The starting design is a nanobody modelled against CbiX, a cobalamin biosynthesis protein from Nitrosomonadales. It sits across a target helix and the loop and strand that follow.

Target sequence: MASAIILFAHGARDPEWARPFHGILARLQQILPDTPVMVAYLECVQPTLADAVTQLAEEGTTSITLIPMFLARGGHLKEDLPKRLDLIRQQHPELNFNISPAIGEVDAILQNLADWVYQEHQRNKKPA

Starting nanobody: QVQLQESGGGLVQAGGSLRLSCAASGNISGIYFMGWYRQAPGKEREFVAGIAYGITLYADSVKGRFTISRDNAKNTVYLQMNSLKPEDTAVYYCAAKRENRLKAYWGQGTQVTVSS

Numbering runs sequentially along each chain, without an antibody scheme. The binder's CDR2 lies on the helix, with Y53 against target H22, A52 and I55 against A26, and L57 against A26 and R27. Binder F33, Y37 and K97 gather around target Q29, while framework F47 meets target Q30. In CDR3, L102 rests among target P36, M38, L56 and E59.

All structures and binding outcomes here are computed predictions, not measurements. Each candidate is made from the best design so far, the incumbent, and compared with it.

## Candidate 1: F33Y

If F33Y is engineered into this binder, the target is predicted to find it a looser partner. In CDR1, F33 leans on target Q29. Tyrosine adds only a hydroxyl, yet the candidate has no reliable pose, so there are no new contacts to explain the loss.

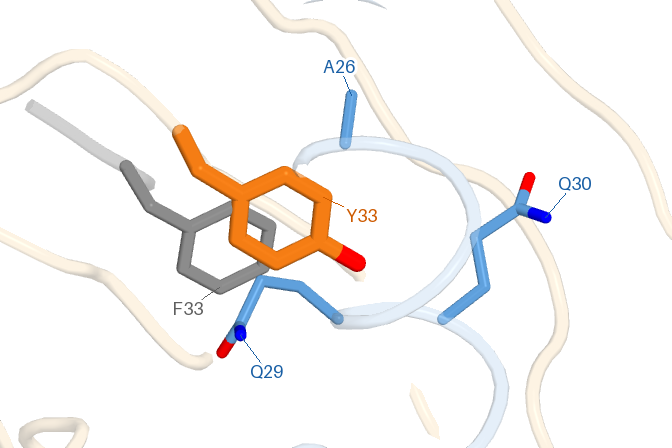
F33Y near target A26, Q29 and Q30, with the old side chain in gray, the new one in orange and target residues in blue. Dashes in these pictures mark polar contacts in a single prediction; a bond that most other predictions lack is treated as absent in the text.

## Candidate 2: F33Y and L102I

Swapped into the incumbent, F33Y and L102I impair predicted binding. Isoleucine is as greasy as leucine but branches nearer the backbone, which could alter the fit against target P36 and M38. The complex is uncertain, and all we learn is that L102I does not rescue F33Y.

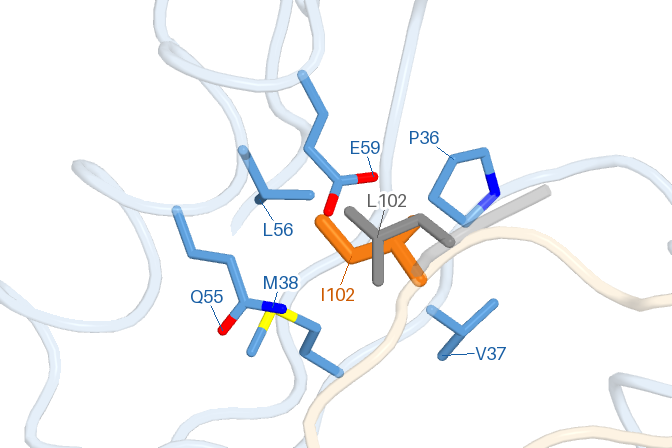
L102I beside target P36, M38, L56 and E59.

## Candidate 3: Y53K and K97N

Y53K with K97N is worth a look, because the pair weakens modelled binding. The first removes the ring that meets target H22, and the second shortens the side chain that hydrogen bonds to target Q29. Either might be why the binder no longer settles clearly. The starting design stays.

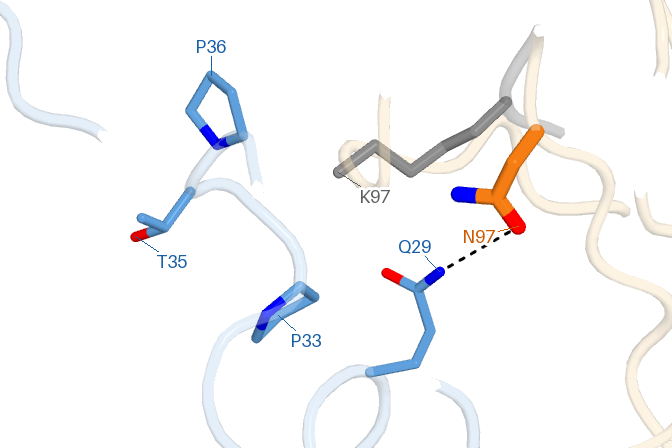
K97N with target Q29, P33, T35 and P36.

## Candidate 4: Y53F and L102G

With Y53F and L102G built in, the target is expected to find the nanobody a tighter partner. F53 keeps the ring contact with target H22. G102 gives up leucine's packing, but its backbone now hydrogen bonds to the backbone of target V37 and to E59. Plausibly, losing the side chain lets CDR3 draw up to the strand.

Elsewhere, binder Y32 meets target L25, and binder R45 and R101 form salt bridges with target D34 and E59 respectively, although K97 loses its hydrogen bond to target Q29. The credit cannot be divided here, and both swaps enter the new incumbent.

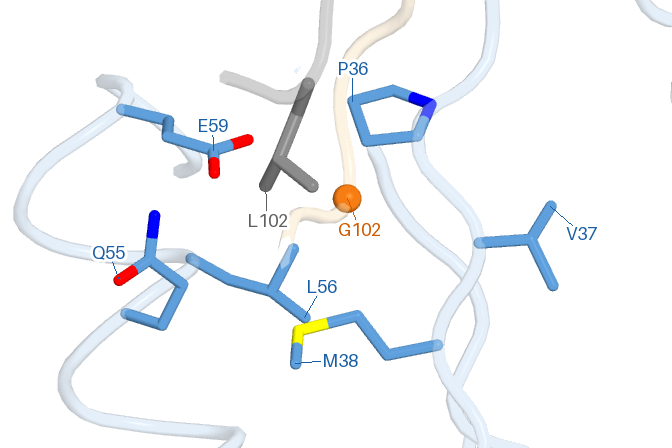
L102G among target P36, V37, M38, L56 and E59.

## Candidate 5: Y32R

Introduced into the incumbent, Y32R lowers predicted affinity. The CDR1 tyrosine lies against the hydrophobic target L25, whereas the charged arginine finds no lasting partner. Binder F53 picks up L25, and K97 reaches the backbone of target P33 and T35. However, binder Y37 loses its hydrogen bond to Q29, and G102 loses its bonds to V37 and E59, which looks like a poor trade.

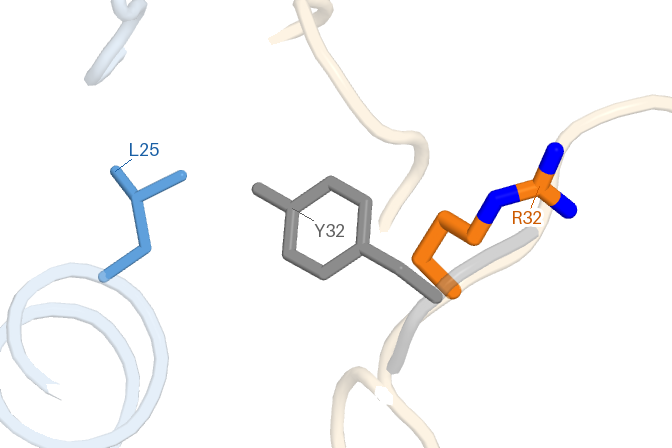
Y32R next to target L25.

## Candidate 6: Y32M and F33E

Y32M with F33E deserves attention, because predicted binding falls sharply. These CDR1 rings cover target L25 and Q29, and without them the binder cannot be placed with confidence. A flexible methionine and a charged glutamate may be poor substitutes for flat aromatic surfaces, though their effects are not separated.

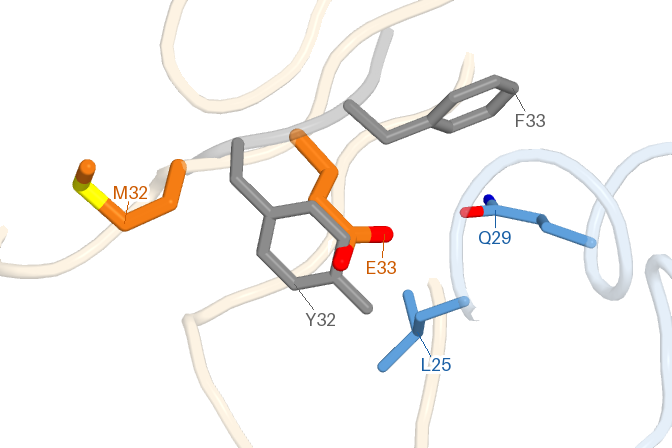
Y32M and F33E with target L25 and Q29.

## Candidate 7: F33N and G102E

If F33N and G102E go in together, the target is predicted to find a far looser partner. Asparagine removes the ring beside target Q29. Glutamate adds bulk and negative charge where the binder's backbone meets target V37 and the acidic E59. Both are plausible liabilities, but no dependable pose emerges.

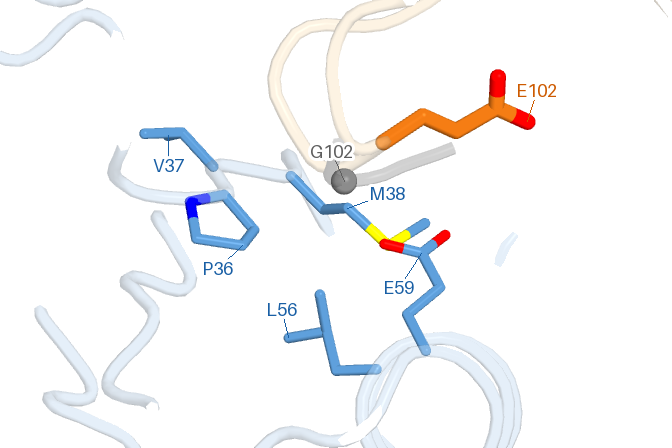
G102E laid onto the earlier design's pose, near target V37, M38 and E59.

## Candidate 8: G102D

Swapped in alone, G102D severely impairs computed binding. This isolates position 102, where glycine's backbone bonds to target V37 and E59. The new arrangement is uncertain, but aspartate could crowd the strand, repel E59 or disfavor a backbone shape that glycine adopts easily.

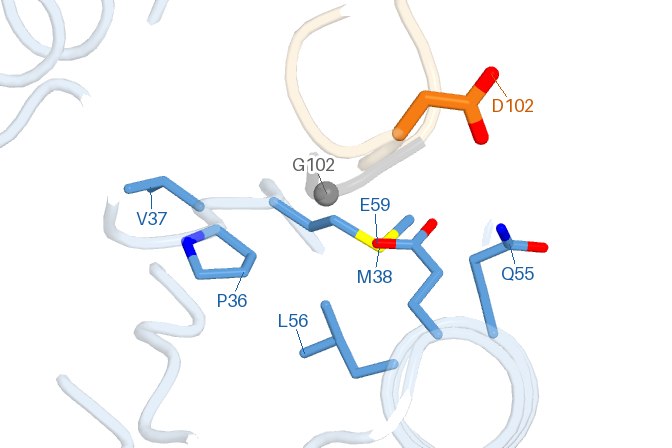
G102D overlaid on the earlier design's pose, with target P36, V37, M38 and E59.

## Candidate 9: G102L and A104V

G102L with A104V merits a look, because it greatly reduces predicted affinity. Leucine returns to the spot beside target V37, while valine enlarges a CDR3 residue that only grazes target Q29. No convincing complex results. Leucine was accommodated in the starting design, so its bulk need not prevent docking, and valine may share the blame.

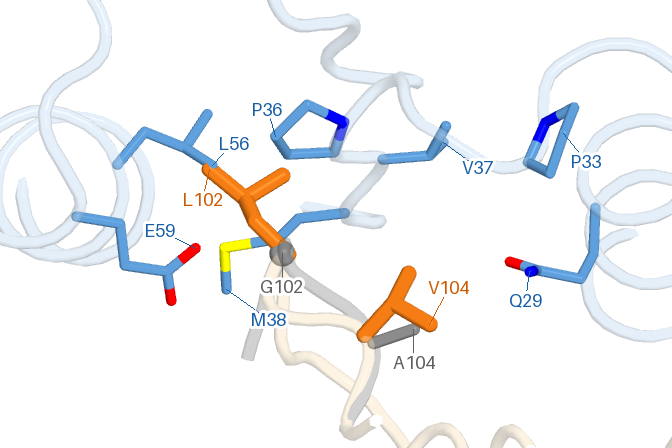
G102L and A104V laid onto the earlier design's pose, near target Q29, P36, V37 and E59.

## Candidate 10: F33Y

If F33Y is engineered into the present incumbent, the target is expected to find it a far tighter partner. Y33 keeps the contact with target Q29 and extends to A26. Binder Y32 gains target H22, F53 gains target R19, and K97 hydrogen bonds to the backbone of target V37, while binder Y37 loses its bond to Q29.

This same swap hurt in candidate 1. The backgrounds differ only by Y53F and L102G, which suggests that those swaps seat the binder in a way that suits tyrosine. F33Y is carried forward.

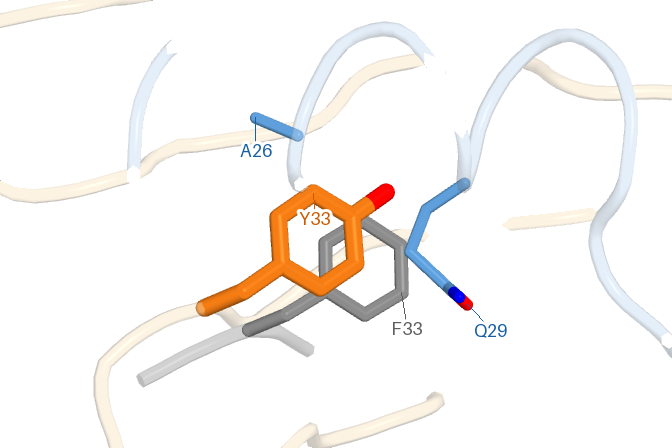
F33Y beside target A26 and Q29.

## Candidate 11: Y33R and L57Y

Placed in the incumbent, Y33R and L57Y badly impair modelled binding. Both original residues press on target A26, with Y33 also covering Q29 and L57 covering R27. Trading a ring for a flexible cation, or enlarging the leucine, might spoil that fit, but the candidate's placement is too doubtful to say.

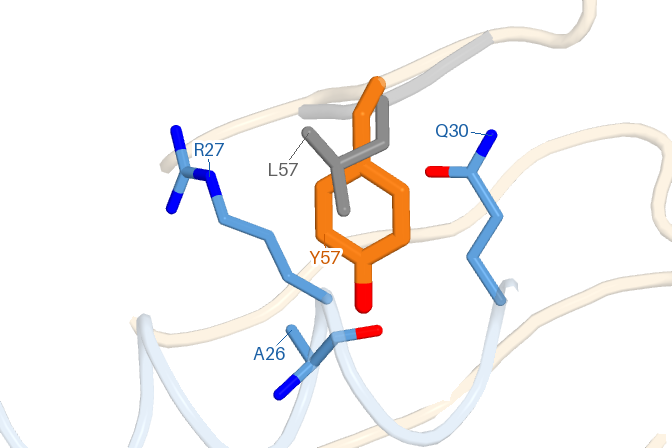
L57Y overlaid on the earlier design's pose, with target A26, R27 and Q30.

## Candidate 12: E99I

E99I is worth examining, because it weakens predicted binding. In the incumbent, this CDR3 glutamate hydrogen bonds to target H22. Isoleucine's side chain cannot do that, and it only brushes H22 and M38. The backbone of binder F53 gains a hydrogen bond to target R19, apparently too little to compensate.

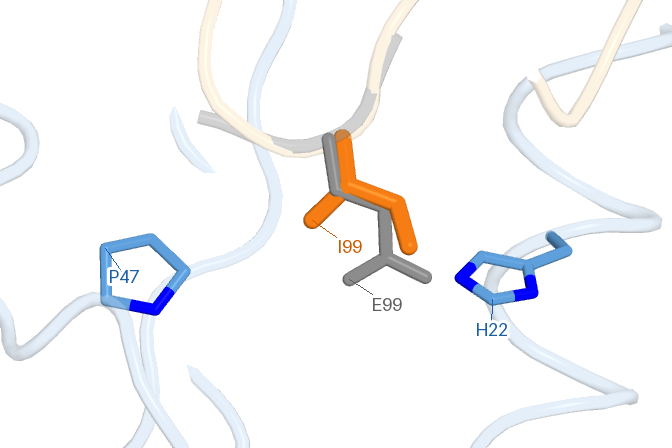
E99I with target H22 and P47.

## Candidate 13: L57V and N100A

Given L57V and N100A, the nanobody becomes a looser predicted partner. The shorter valine contacts target Q30 in place of A26 and R27. Binder position 100 stays on the fringe, near target M38 and Q55. Binder Y33 gains Q30 too, but E99 loses its hydrogen bond to target H22. That loss or the altered helix packing could be responsible.

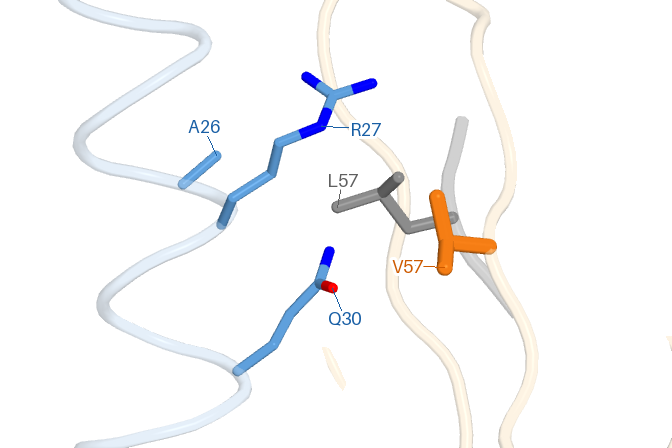
L57V near target A26, R27 and Q30.

## Candidate 14: E99D

Swapped into the incumbent, E99D sharply reduces computed binding. Aspartate keeps the charge but is one carbon shorter, so reaching target H22 may matter more than simply being acidic. With no trustworthy pose, the contacts cannot explain why this costs more than isoleucine did.

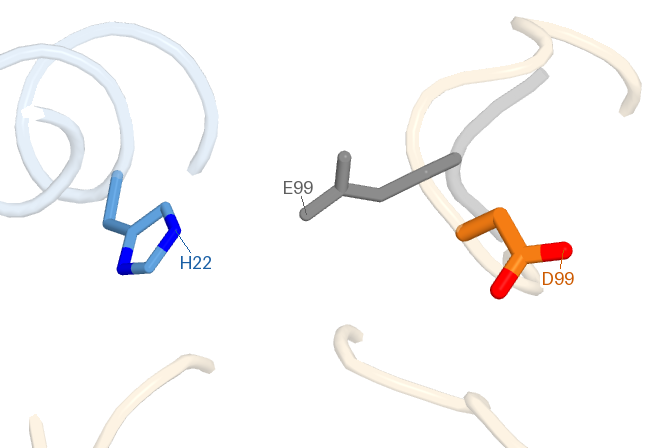
E99D beside target H22.

## Candidate 15: L57F and E99M

L57F with E99M is instructive, because the pair lowers predicted affinity. F57 keeps target A26 and R27 and adds Q30, while M99 lies against target H22 and L25. Packing is broader, but the hydrogen bond to H22 is gone. That loss fits the other swaps at 99, although L57F may contribute.

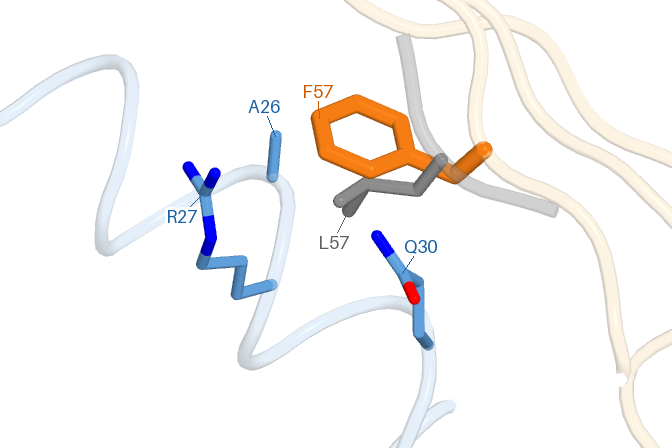
L57F with target A26, R27 and Q30.

## Candidate 16: G54D and K97R

If G54D and K97R are engineered in, the target is predicted to find a tighter partner. R97 gives up lysine's bond to the backbone of target V37, but hydrogen bonds to Q29 and to the backbone of L32, P33 and T35. Arginine's broad, donor-rich tip suits the carbonyls exposed where a helix turns into a loop.

In CDR2, D54 only skims target R19, as glycine did. The contacts point toward arginine, but neither swap is tested alone. Both are carried forward.

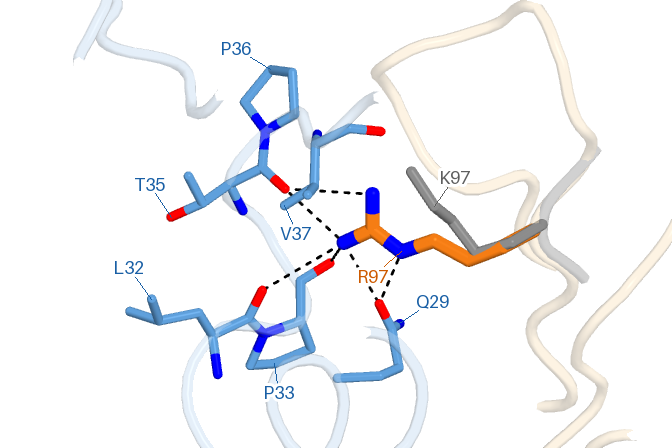
K97R among target Q29, L32, P33, T35 and V37.

## Candidate 17: F53Y

Swapped into the incumbent, F53Y leaves predicted binding about the same. Either ring rests against target R19 and H22, so the hydroxyl appears to add little. The incumbent keeps F53.

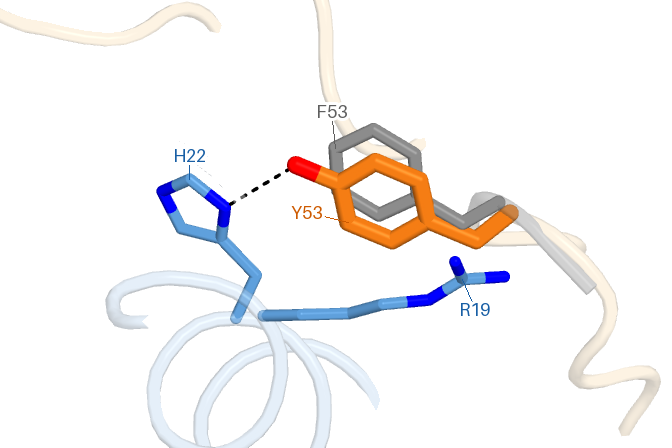
F53Y next to target R19 and H22.

## What the predictions favor

The best design is candidate 16, which carries F33Y, Y53F, G54D, K97R and L102G. It has a confidently modelled interface and is predicted to bind far better than the start.

Final nanobody: QVQLQESGGGLVQAGGSLRLSCAASGNISGIYYMGWYRQAPGKEREFVAGIAFDITLYADSVKGRFTISRDNAKNTVYLQMNSLKPEDTAVYYCAARRENRGKAYWGQGTQVTVSS

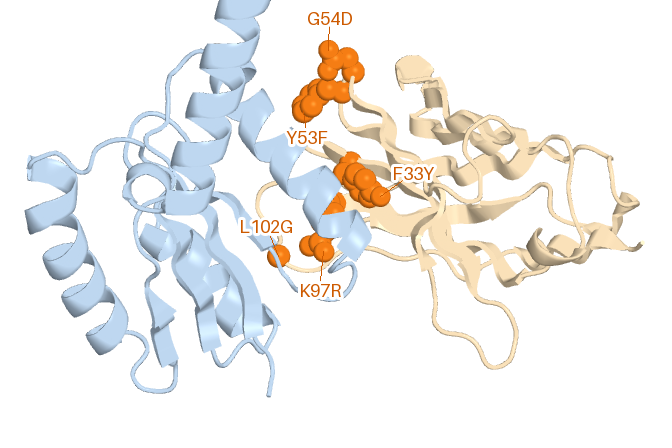
The whole final complex, with the target in pale blue, the binder in pale orange and side chains that differ from the start as orange spheres.

Along the target helix, the predictions favor aromatic rings at binder positions 32, 33 and 53, covering target R19, H22, L25, A26 and Q29. Position 53 accepts phenylalanine or tyrosine, while tyrosine at 33 helps only once Y53F and L102G are present. Leucine remains the choice at 57, though its alternatives all came with a second swap.

Around that packing, they favor precisely placed polar groups. Glutamate at 99 reaches target H22, arginine at 97 (introduced alongside D54) engages the loop backbone, and glycine at 102 bonds through its own backbone to target V37 and E59. Binder R45 pairs with target D34, and R101 and K103 engage target E59. Framework Y37, F47 and W106 complete the contact around target Q29, Q30 and P33. None of these supporting residues was varied.

The changes to avoid are stripping the CDR1 rings, shortening E99 or making it hydrophobic, and adding a side chain at 102, where aspartate alone is very costly. In these predictions, CbiX prefers rings on its helix, hydrogen bond donors at its loop and bare backbone against its strand.